Researcher: The target is a ParE-like toxin domain-containing protein from Enterobacterales, with this sequence: MSGKLTEMMPSLHVPATTPLSLRRKAQHQVRCYQRGERNYVRLKERGTGYLKINVGLFWRLLSRDDGQSWELMLHERYNNEIRK

The starting design is a 93-residue helical minibinder: SLELERRVNELVAMFIEWKFDGTVPDADLAAALGLSSSAELRAWYKRNRGQLKDPARKIKAALNSGDEAAEDKYYELYIARLANIIRTLLRQQ

A model of the two together, with the target as the first chain:
């Protein structure tokens, strides 16, 4: 079962100006998710694979595909995204 | 008690969803906190928000400066103060 050593990691998209420390925190959270930690909330109102991870108080990681890819955004933009 | 602390932790998470993400209506958070109305929730928040403002501002400053230790420190402070505010409310009921 573990014959493939180069696993596909979830794509993590961050704004071009994201500071290094924030990128590392976001990567850490995605890796926690990959290890099976319950660091996320499932957004049931969307119905299909929407997950959220908080990165501190002000940043959010949003997945629209059940954890396969993640986008880092400020909580205000996240709020707009989940209302669409 | 362990049950109280588990409930406090649940309400901390719910508060953050309410305050920052707008995904929890006032009525739902008020009911979870044992408050009778949106007005009571807002009054309770206003009485306590001063304890949360300073750590929130410092978290944002730490993010902008790339100071990971400060960010973690003030995030933990924010969470601890919020938990205490909620615990105090629950104990008064």
């Amino acid at each position: 079962m573990s014959g493939k050593l180069t696993e596909m990691m979830p794509s993590l998209h961050v704004p071009a100006t994201t500071p290094l420390s924030l990128r590392r925190k976001a990567q850490h959270q995605v890796r926690c998710y990959q290890r099976g930690e319950r660091n996320y909330v499932r957004l049931k109102e969307r119905g299909t694979g929407y997950l959220k991870i908080n990165v501190g108080l002000f940043w959010r990681l949003l997945s629209r595909d059940d954890g396969q890819s993640w986008e880092l955004m400020l909580h205000e933009r996240y709020n707009n995204e989940i209302r669409k | 008690s362990l049950e109280l602390e588990r409930r406090v932790n649940e309400l901390v998470a719910m508060f953050i969803e309410w305050k920052f993400d707008g995904t929890v209506p006032d009525a739902d958070l008020a009911a979870a906190l044992g408050l009778s109305s949106s007005a009571e929730l807002r009054a309770w928040y206003k009485r306590n928000r001063g304890q949360l403002k300073d750590p929130a501002r410092k978290i944002k400053a730490a993010l902008n400066s790339g100071d990971e230790a400060a960010e973690d420190k003030y995030y933990e402070l924010y969470i601890a103060r919020l938990a205490n505010i909620i615990r105090t409310l629950l104990r008064q009921q």

Where do they meet?

Modeller: The structures and binding effects here are all predictions, with no measurements behind them. Binder helices 1, 3 and 4 gather around a target loop carrying Gly56 and the hydrophobic Leu57 and Phe58. Nearby, the target's Lys52 and Arg60 meet acidic residues on helix 1, and its Ser21 and Lys25 face helix 4.

Researcher: What does methionine in place of Asp21 do?

Modeller: Binder Asp21, on helix 1, forms salt bridges with target Lys52 and Arg60 and rests against target Tyr78. Computed binding goes down sharply, and no reliable pose emerges. The lost negative charge probably matters.

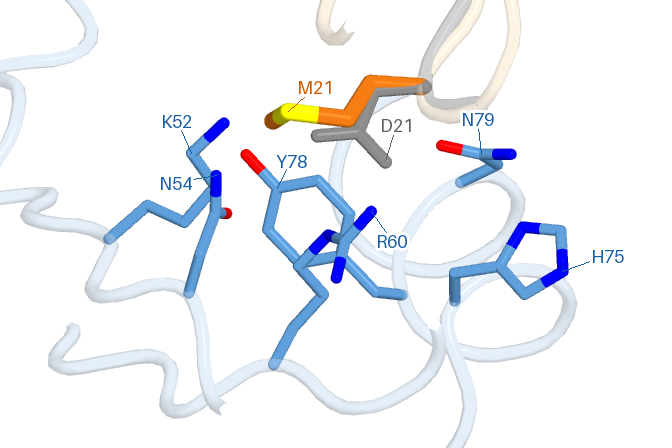
Methionine (orange) in place of binder Asp21 (gray), overlaid on the earlier pose, with target residues including Lys52 and Arg60 in blue. Each close-up shows one of several predicted models, with close polar atoms joined by dashes; some don't hold up in repeat predictions, and the text doesn't count them.

Researcher: And leucine in place of Asp21?

Modeller: This replaces the same partner of target Lys52 and Arg60, and is predicted to be very harmful. The binder cannot be placed with confidence. Leucine branches like aspartate, so shape alone seems insufficient.

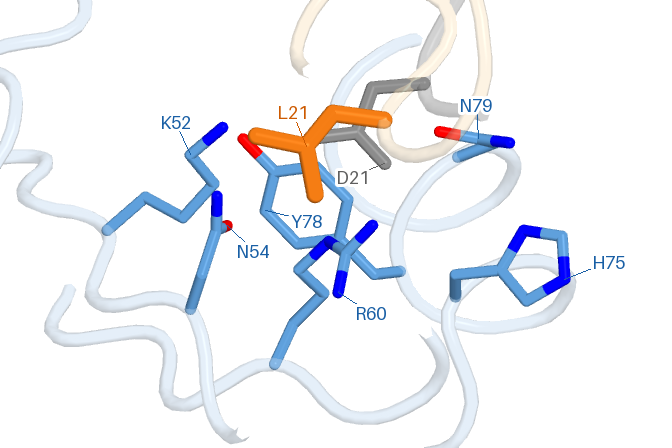
Leucine in place of binder Asp21, overlaid on the earlier pose near target Lys52 and Arg60.

Researcher: What about serine in place of Glu68, with tyrosine in place of Glu71?

Modeller: On binder helix 4, Glu68 touches target Ser21 and Glu71 pairs with target Lys25. The swaps are predicted to diminish binding greatly, leaving no dependable pose. Removing acids near a lysine may contribute, but neither swap can be blamed individually.

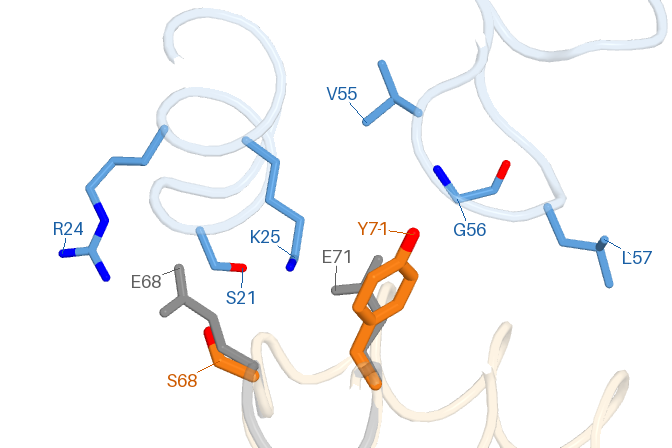
Serine and tyrosine in place of binder Glu68 and Glu71, overlaid on the earlier pose near target Ser21 and Lys25.

Researcher: Histidine in place of Glu71, with aspartate in place of Tyr75?

Modeller: Binder Glu71 pairs with target Lys25, while binder Tyr75, a turn along, lies against target Gly56 and Leu57. Computed binding goes up, and this candidate becomes the running best.

The new His71 only grazes target Trp59, but the new Asp75 sits against target Gly56 and hydrogen-bonds to the backbone of target Leu57. Binder Glu68 and Asp72 gain hydrogen bonds to target Ser21, though binder Asp21 loses its bridge to target Lys52. The added hydrogen bonds may explain the gain, which belongs to the pair. Both swaps carry forward.

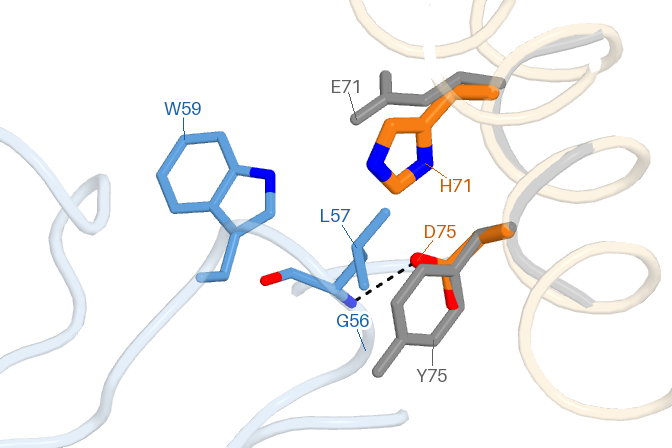
Histidine and aspartate in place of binder Glu71 and Tyr75 near target Gly56, Leu57 and Trp59, with the old binder overlaid on the new pose.

Researcher: How does asparagine in place of Ala13 fare?

Modeller: Binder Ala13, on helix 1, hardly reaches target Asn54. The swap is predicted to boost binding and joins the running best. The longer, polar side chain hydrogen-bonds to that asparagine, a plausible source of the gain. Binder Glu76 also picks up a salt bridge to target Lys25.

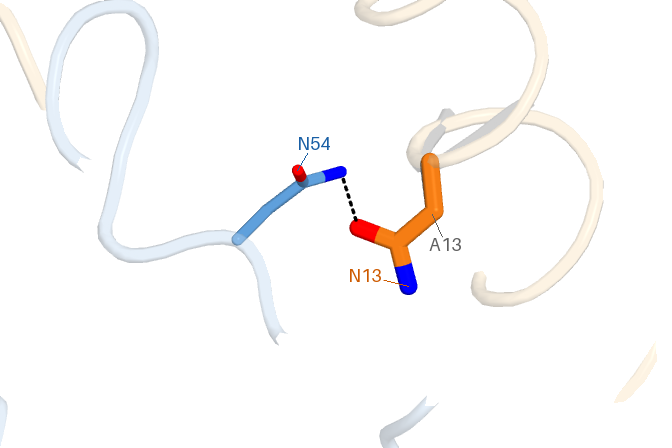
Asparagine in place of binder Ala13, beside target Asn54.

Researcher: And leucine in place of Ala56?

Modeller: Binder Ala56, on helix 3, just brushes target Phe58. Computed binding goes down steeply. The leucine finds no lasting contact, the pose shifts, and binder Phe20 comes away from target Leu57 and Phe58. Binder Asn13 loses its hydrogen bond too. There may be room here only for a small residue.

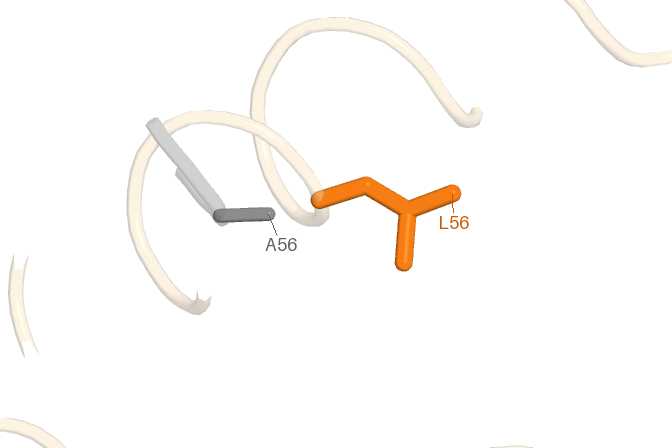
Leucine in place of binder Ala56, with the old binder overlaid on the new pose and no target residue close enough to draw.

Researcher: Glutamine in place of Asp21, with threonine in place of Asp75?

Modeller: Binder Asp21 now pairs with target Arg60 and touches target Asn79, while binder Asp75 holds the backbone of target Leu57. The combination is predicted to be very harmful. The binder docks differently, with its Gln21 skimming target Pro19, Leu22 and Trp59, and its Thr75 against target Phe58 and His75. The aspartates may help set the orientation, though their roles are not separated here.

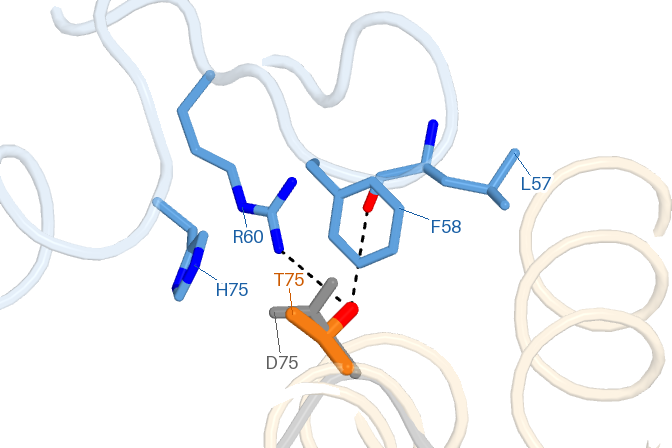
Threonine in place of binder Asp75 near target Phe58 and His75, with the old binder overlaid on the new pose.

Researcher: Serine in place of Asp21, with tyrosine in place of Glu76?

Modeller: These binder acids, on helices 1 and 4, pair with target Arg60 and Lys25 respectively. Computed binding goes far down, with no trustworthy pose. Losing either salt bridge could be responsible.

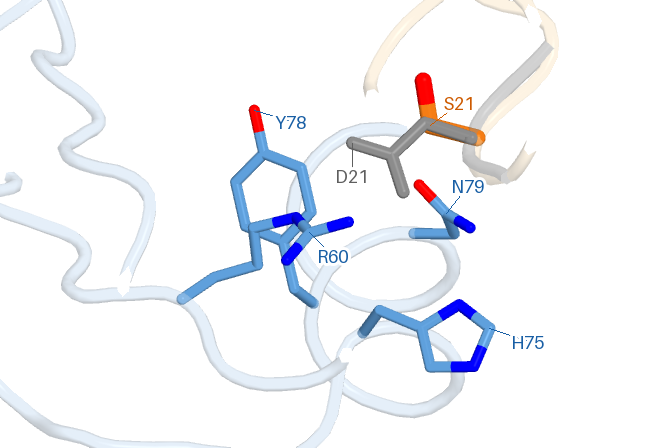
Serine in place of binder Asp21, overlaid on the earlier pose near target Arg60 and Asn79.

Researcher: What about serine in place of Asp21 by itself?

Modeller: Only the partner of target Arg60 changes. That alone is predicted to diminish binding severely, again leaving the pose uncertain. A small polar residue fares poorly just as the hydrophobic ones do, which points to a need for the carboxylate.

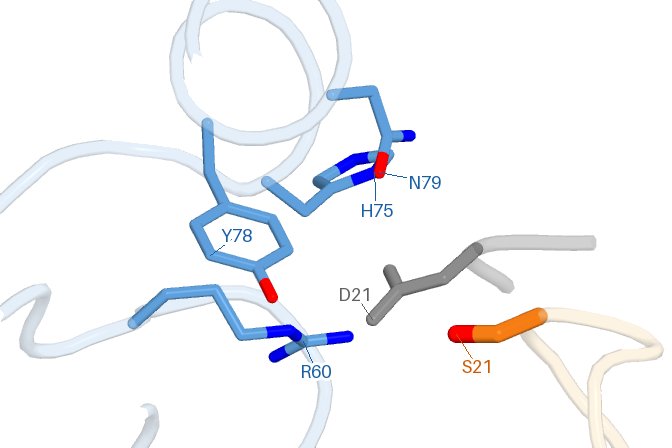
Serine in place of binder Asp21, with target Arg60, His75, Tyr78 and Asn79.

Researcher: Arginine in place of Glu68?

Modeller: Binder Glu68 lies against target Pro19 and hydrogen-bonds to both the backbone and side chain of target Ser21. Computed binding goes down. Arginine keeps only the proline contact, probably because its side chain cannot accept hydrogen bonds as glutamate does.

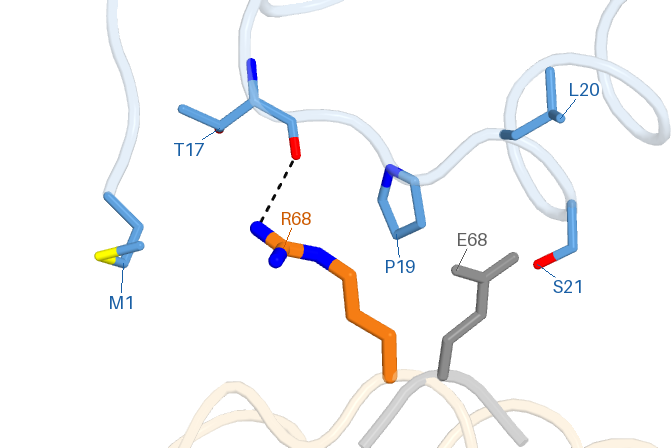
Arginine in place of binder Glu68, near target Pro19, Leu20 and Ser21.

Researcher: What does tyrosine in place of Lys60 do?

Modeller: Binder Lys60, on helix 3, leans on target Phe58. The swap is predicted to be harmful. Tyrosine touches the same ring, so the local contact doesn't explain it. The cost may be indirect, since binder Leu63 loses target Trp59 and binder Glu68 loses its bond to the backbone of target Ser21.

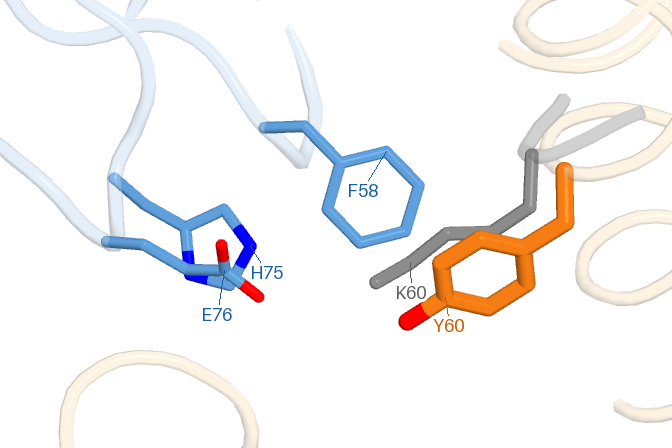
Tyrosine in place of binder Lys60, with target Phe58, His75 and Glu76.

Researcher: And isoleucine in place of the binder's Tyr78?

Modeller: That helix 4 tyrosine rests on target Leu57. This candidate is predicted to diminish binding. Isoleucine keeps the contact, while binder Phe20 loses a backbone hydrogen bond to target His75. Perhaps the broad ring covers the leucine better, but the reason is unclear.

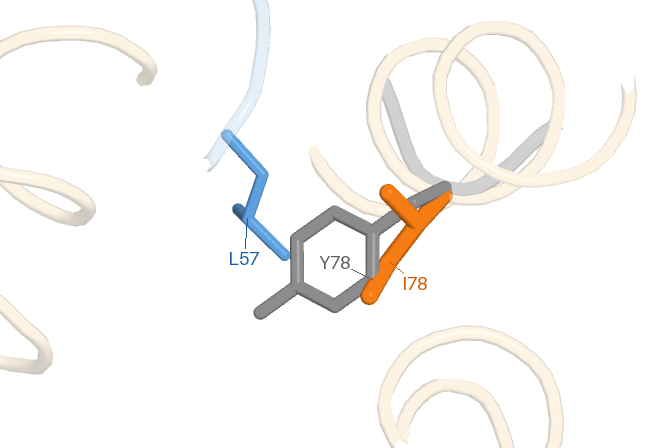
Isoleucine in place of binder Tyr78, beside target Leu57.

Researcher: Tryptophan in place of Glu17?

Modeller: Binder Glu17, on helix 1, forms a salt bridge with target Lys52. Computed binding goes down. Tryptophan spreads over target Val41, Lys52 and Asn54 and hydrogen-bonds to that asparagine, but the wider contact apparently cannot repay the lost charge pair.

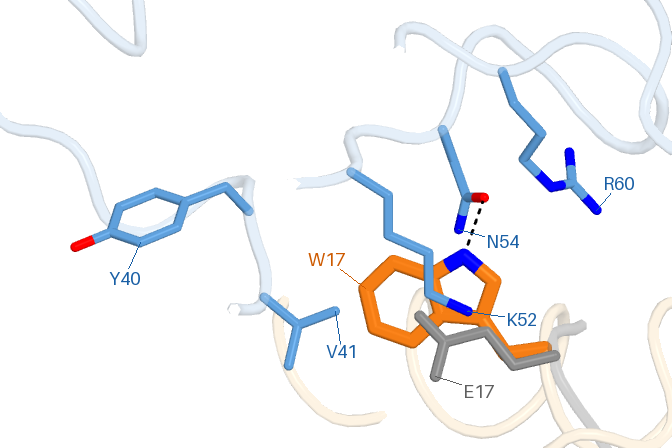
Tryptophan in place of binder Glu17, near target Val41, Lys52 and Asn54.

Researcher: How about asparagine in place of Asp72?

Modeller: On helix 4, binder Asp72 hydrogen-bonds to target Ser21 and pairs with target Lys25. The change is predicted to be harmful. Asparagine gives up the serine and makes only a hydrogen bond to the lysine. Since its size is almost the same, charge is the likely difference.

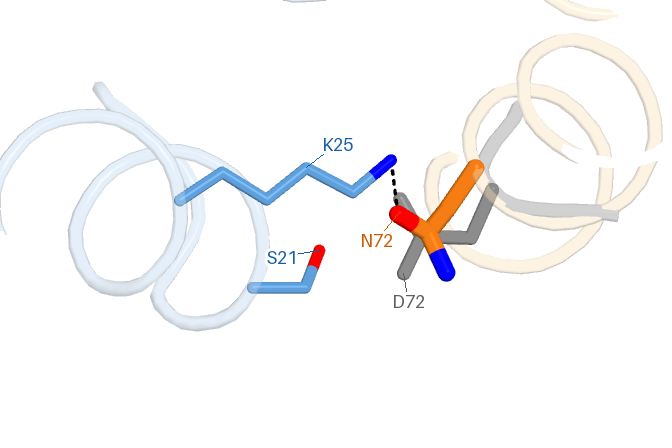
Asparagine in place of binder Asp72, with target Ser21 and Lys25.

Researcher: And proline in place of Asp72?

Modeller: The same links to target Ser21 and Lys25 are involved. Computed binding goes down heavily. Proline scarcely reaches either, and binder Lys60, Leu63 and Glu68 lose packing contacts. Besides removing the charge, it probably distorts helix 4.

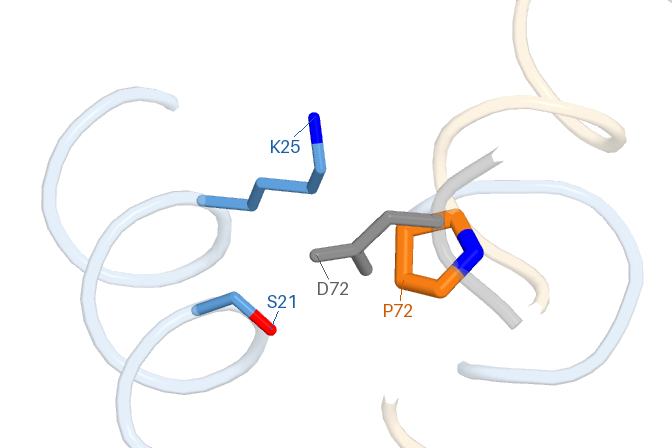
Proline in place of binder Asp72, with target Ser21 and Lys25.

Researcher: Tyrosine in place of Ile16?

Modeller: Binder Ile16, on helix 1, sits against target Leu57. The swap is predicted to diminish binding greatly. Tyrosine keeps that contact and adds target Asn54. Other contacts rearrange, with some gained but the binder's backbone hydrogen bond to target His75 and a salt bridge to target Lys25 lost. The bulkier ring may disturb the fit.

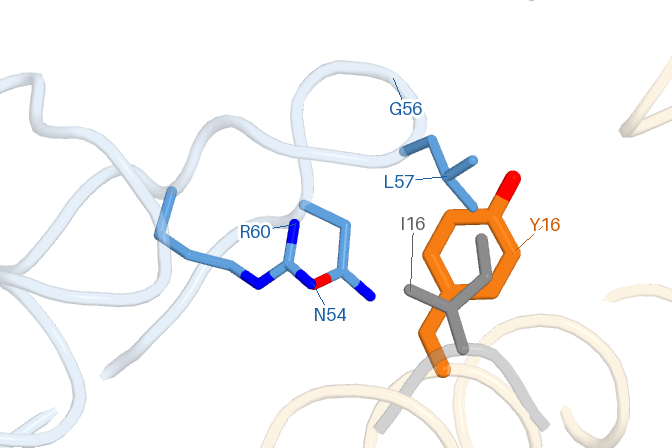
Tyrosine in place of binder Ile16, near target Asn54 and Leu57.

Researcher: Valine in place of both Ile59 and Asp75?

Modeller: Binder Ile59, on helix 3, touches target Phe58, and binder Asp75 bonds to the backbone of target Leu57. Together the swaps are predicted to be very harmful, and no convincing pose remains. Valine's side chain cannot make that hydrogen bond, though reduced packing at position 59 could also contribute.

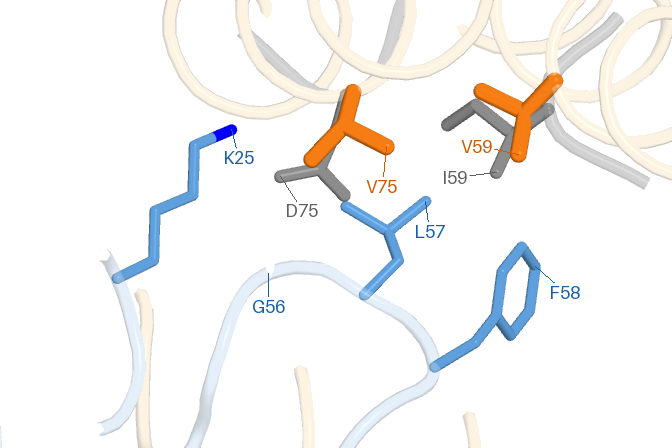
Valines in place of binder Ile59 and Asp75, overlaid on the earlier pose near target Gly56, Leu57 and Phe58.

Researcher: What about phenylalanine in place of Ile59?

Modeller: This alters the same contact with target Phe58. Computed binding goes down sharply. The new ring touches both target Leu57 and Phe58, but binder Leu63 loses target Trp59, and binder Phe20 loses its backbone bond to target His75. Crowding is a possible cause.

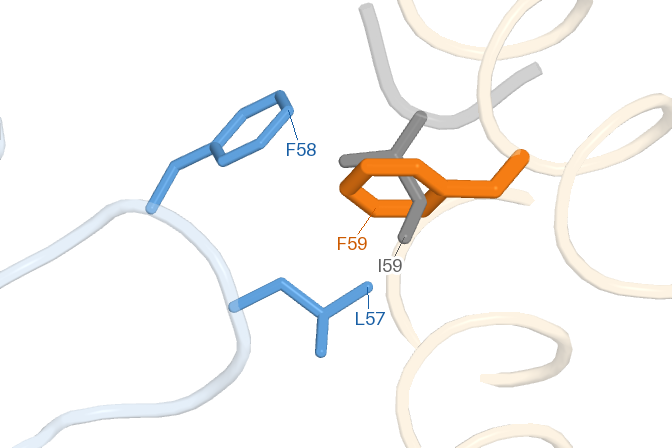
Phenylalanine in place of binder Ile59, with target Leu57 and Phe58.

Researcher: And aspartate in place of Glu17?

Modeller: Binder Glu17 lies along target Lys52 and pairs with its charge. The swap is predicted to boost binding greatly, making this candidate the running best. Aspartate keeps the salt bridge and adds a hydrogen bond to target Asn54. Binder Asp21 also gains a hydrogen bond to target Asn79, and binder Ile79 settles against target Gly56. The shorter acid seems to combine what glutamate and tryptophan offer separately: the charge pair and the hydrogen bond.

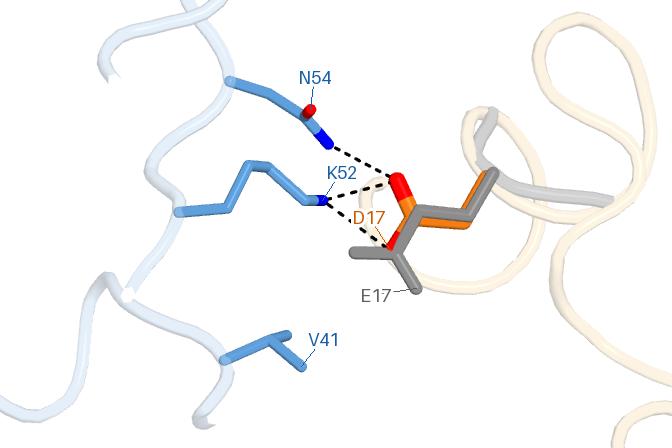
Aspartate in place of binder Glu17, with target Val41, Lys52 and Asn54.

Researcher: Which candidate ranks highest overall?

Modeller: The one carrying Asn13, Asp17, His71 and Asp75. Its computed binding is far above the starting design's, and its interface is predicted with confidence. Its sequence is: SLELERRVNELVNMFIDWKFDGTVPDADLAAALGLSSSAELRAWYKRNRGQLKDPARKIKAALNSGDEAAHDKYDELYIARLANIIRTLLRQQ

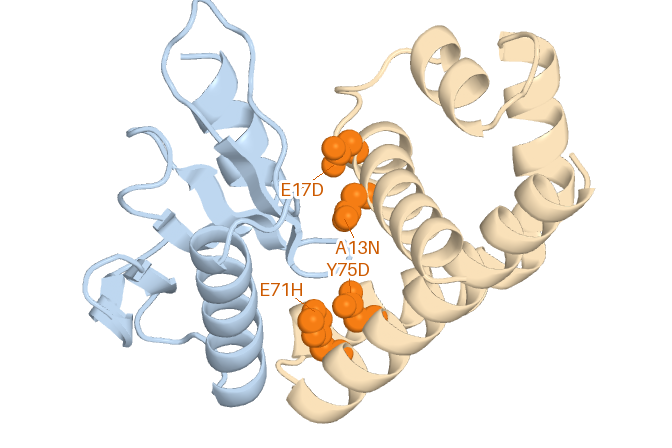
The whole final complex, with the target pale blue, the binder pale orange and side chains that differ from the start as orange spheres.

Researcher: So what does this target want from a binder?

Modeller: The predictions favor a snug hydrophobic fit around target Leu57 and Phe58, supplied by binder Ile16, Phe20, Ile59, Leu63, Tyr78 and Ile79, with Lys60 alongside. They disfavor extra bulk at binder positions 16, 56, 59 and 60, and isoleucine at 78.

Around that core, they favor well-placed acids and hydrogen bonds. On binder helix 1, that means Asp21 for target Arg60, the short Asp17 for target Lys52 and Asn54, and Asn13 for that same asparagine. On binder helix 4, it means Glu68 and Asp72 for the target's Ser21 and Lys25 patch. Binder Asp75 appears to suit the backbone of target Leu57, though the evidence comes only from paired swaps.

Above all, the predictions argue against neutralizing binder Asp21, putting proline at binder position 72, or assuming that a larger side chain helps because it touches more of the target.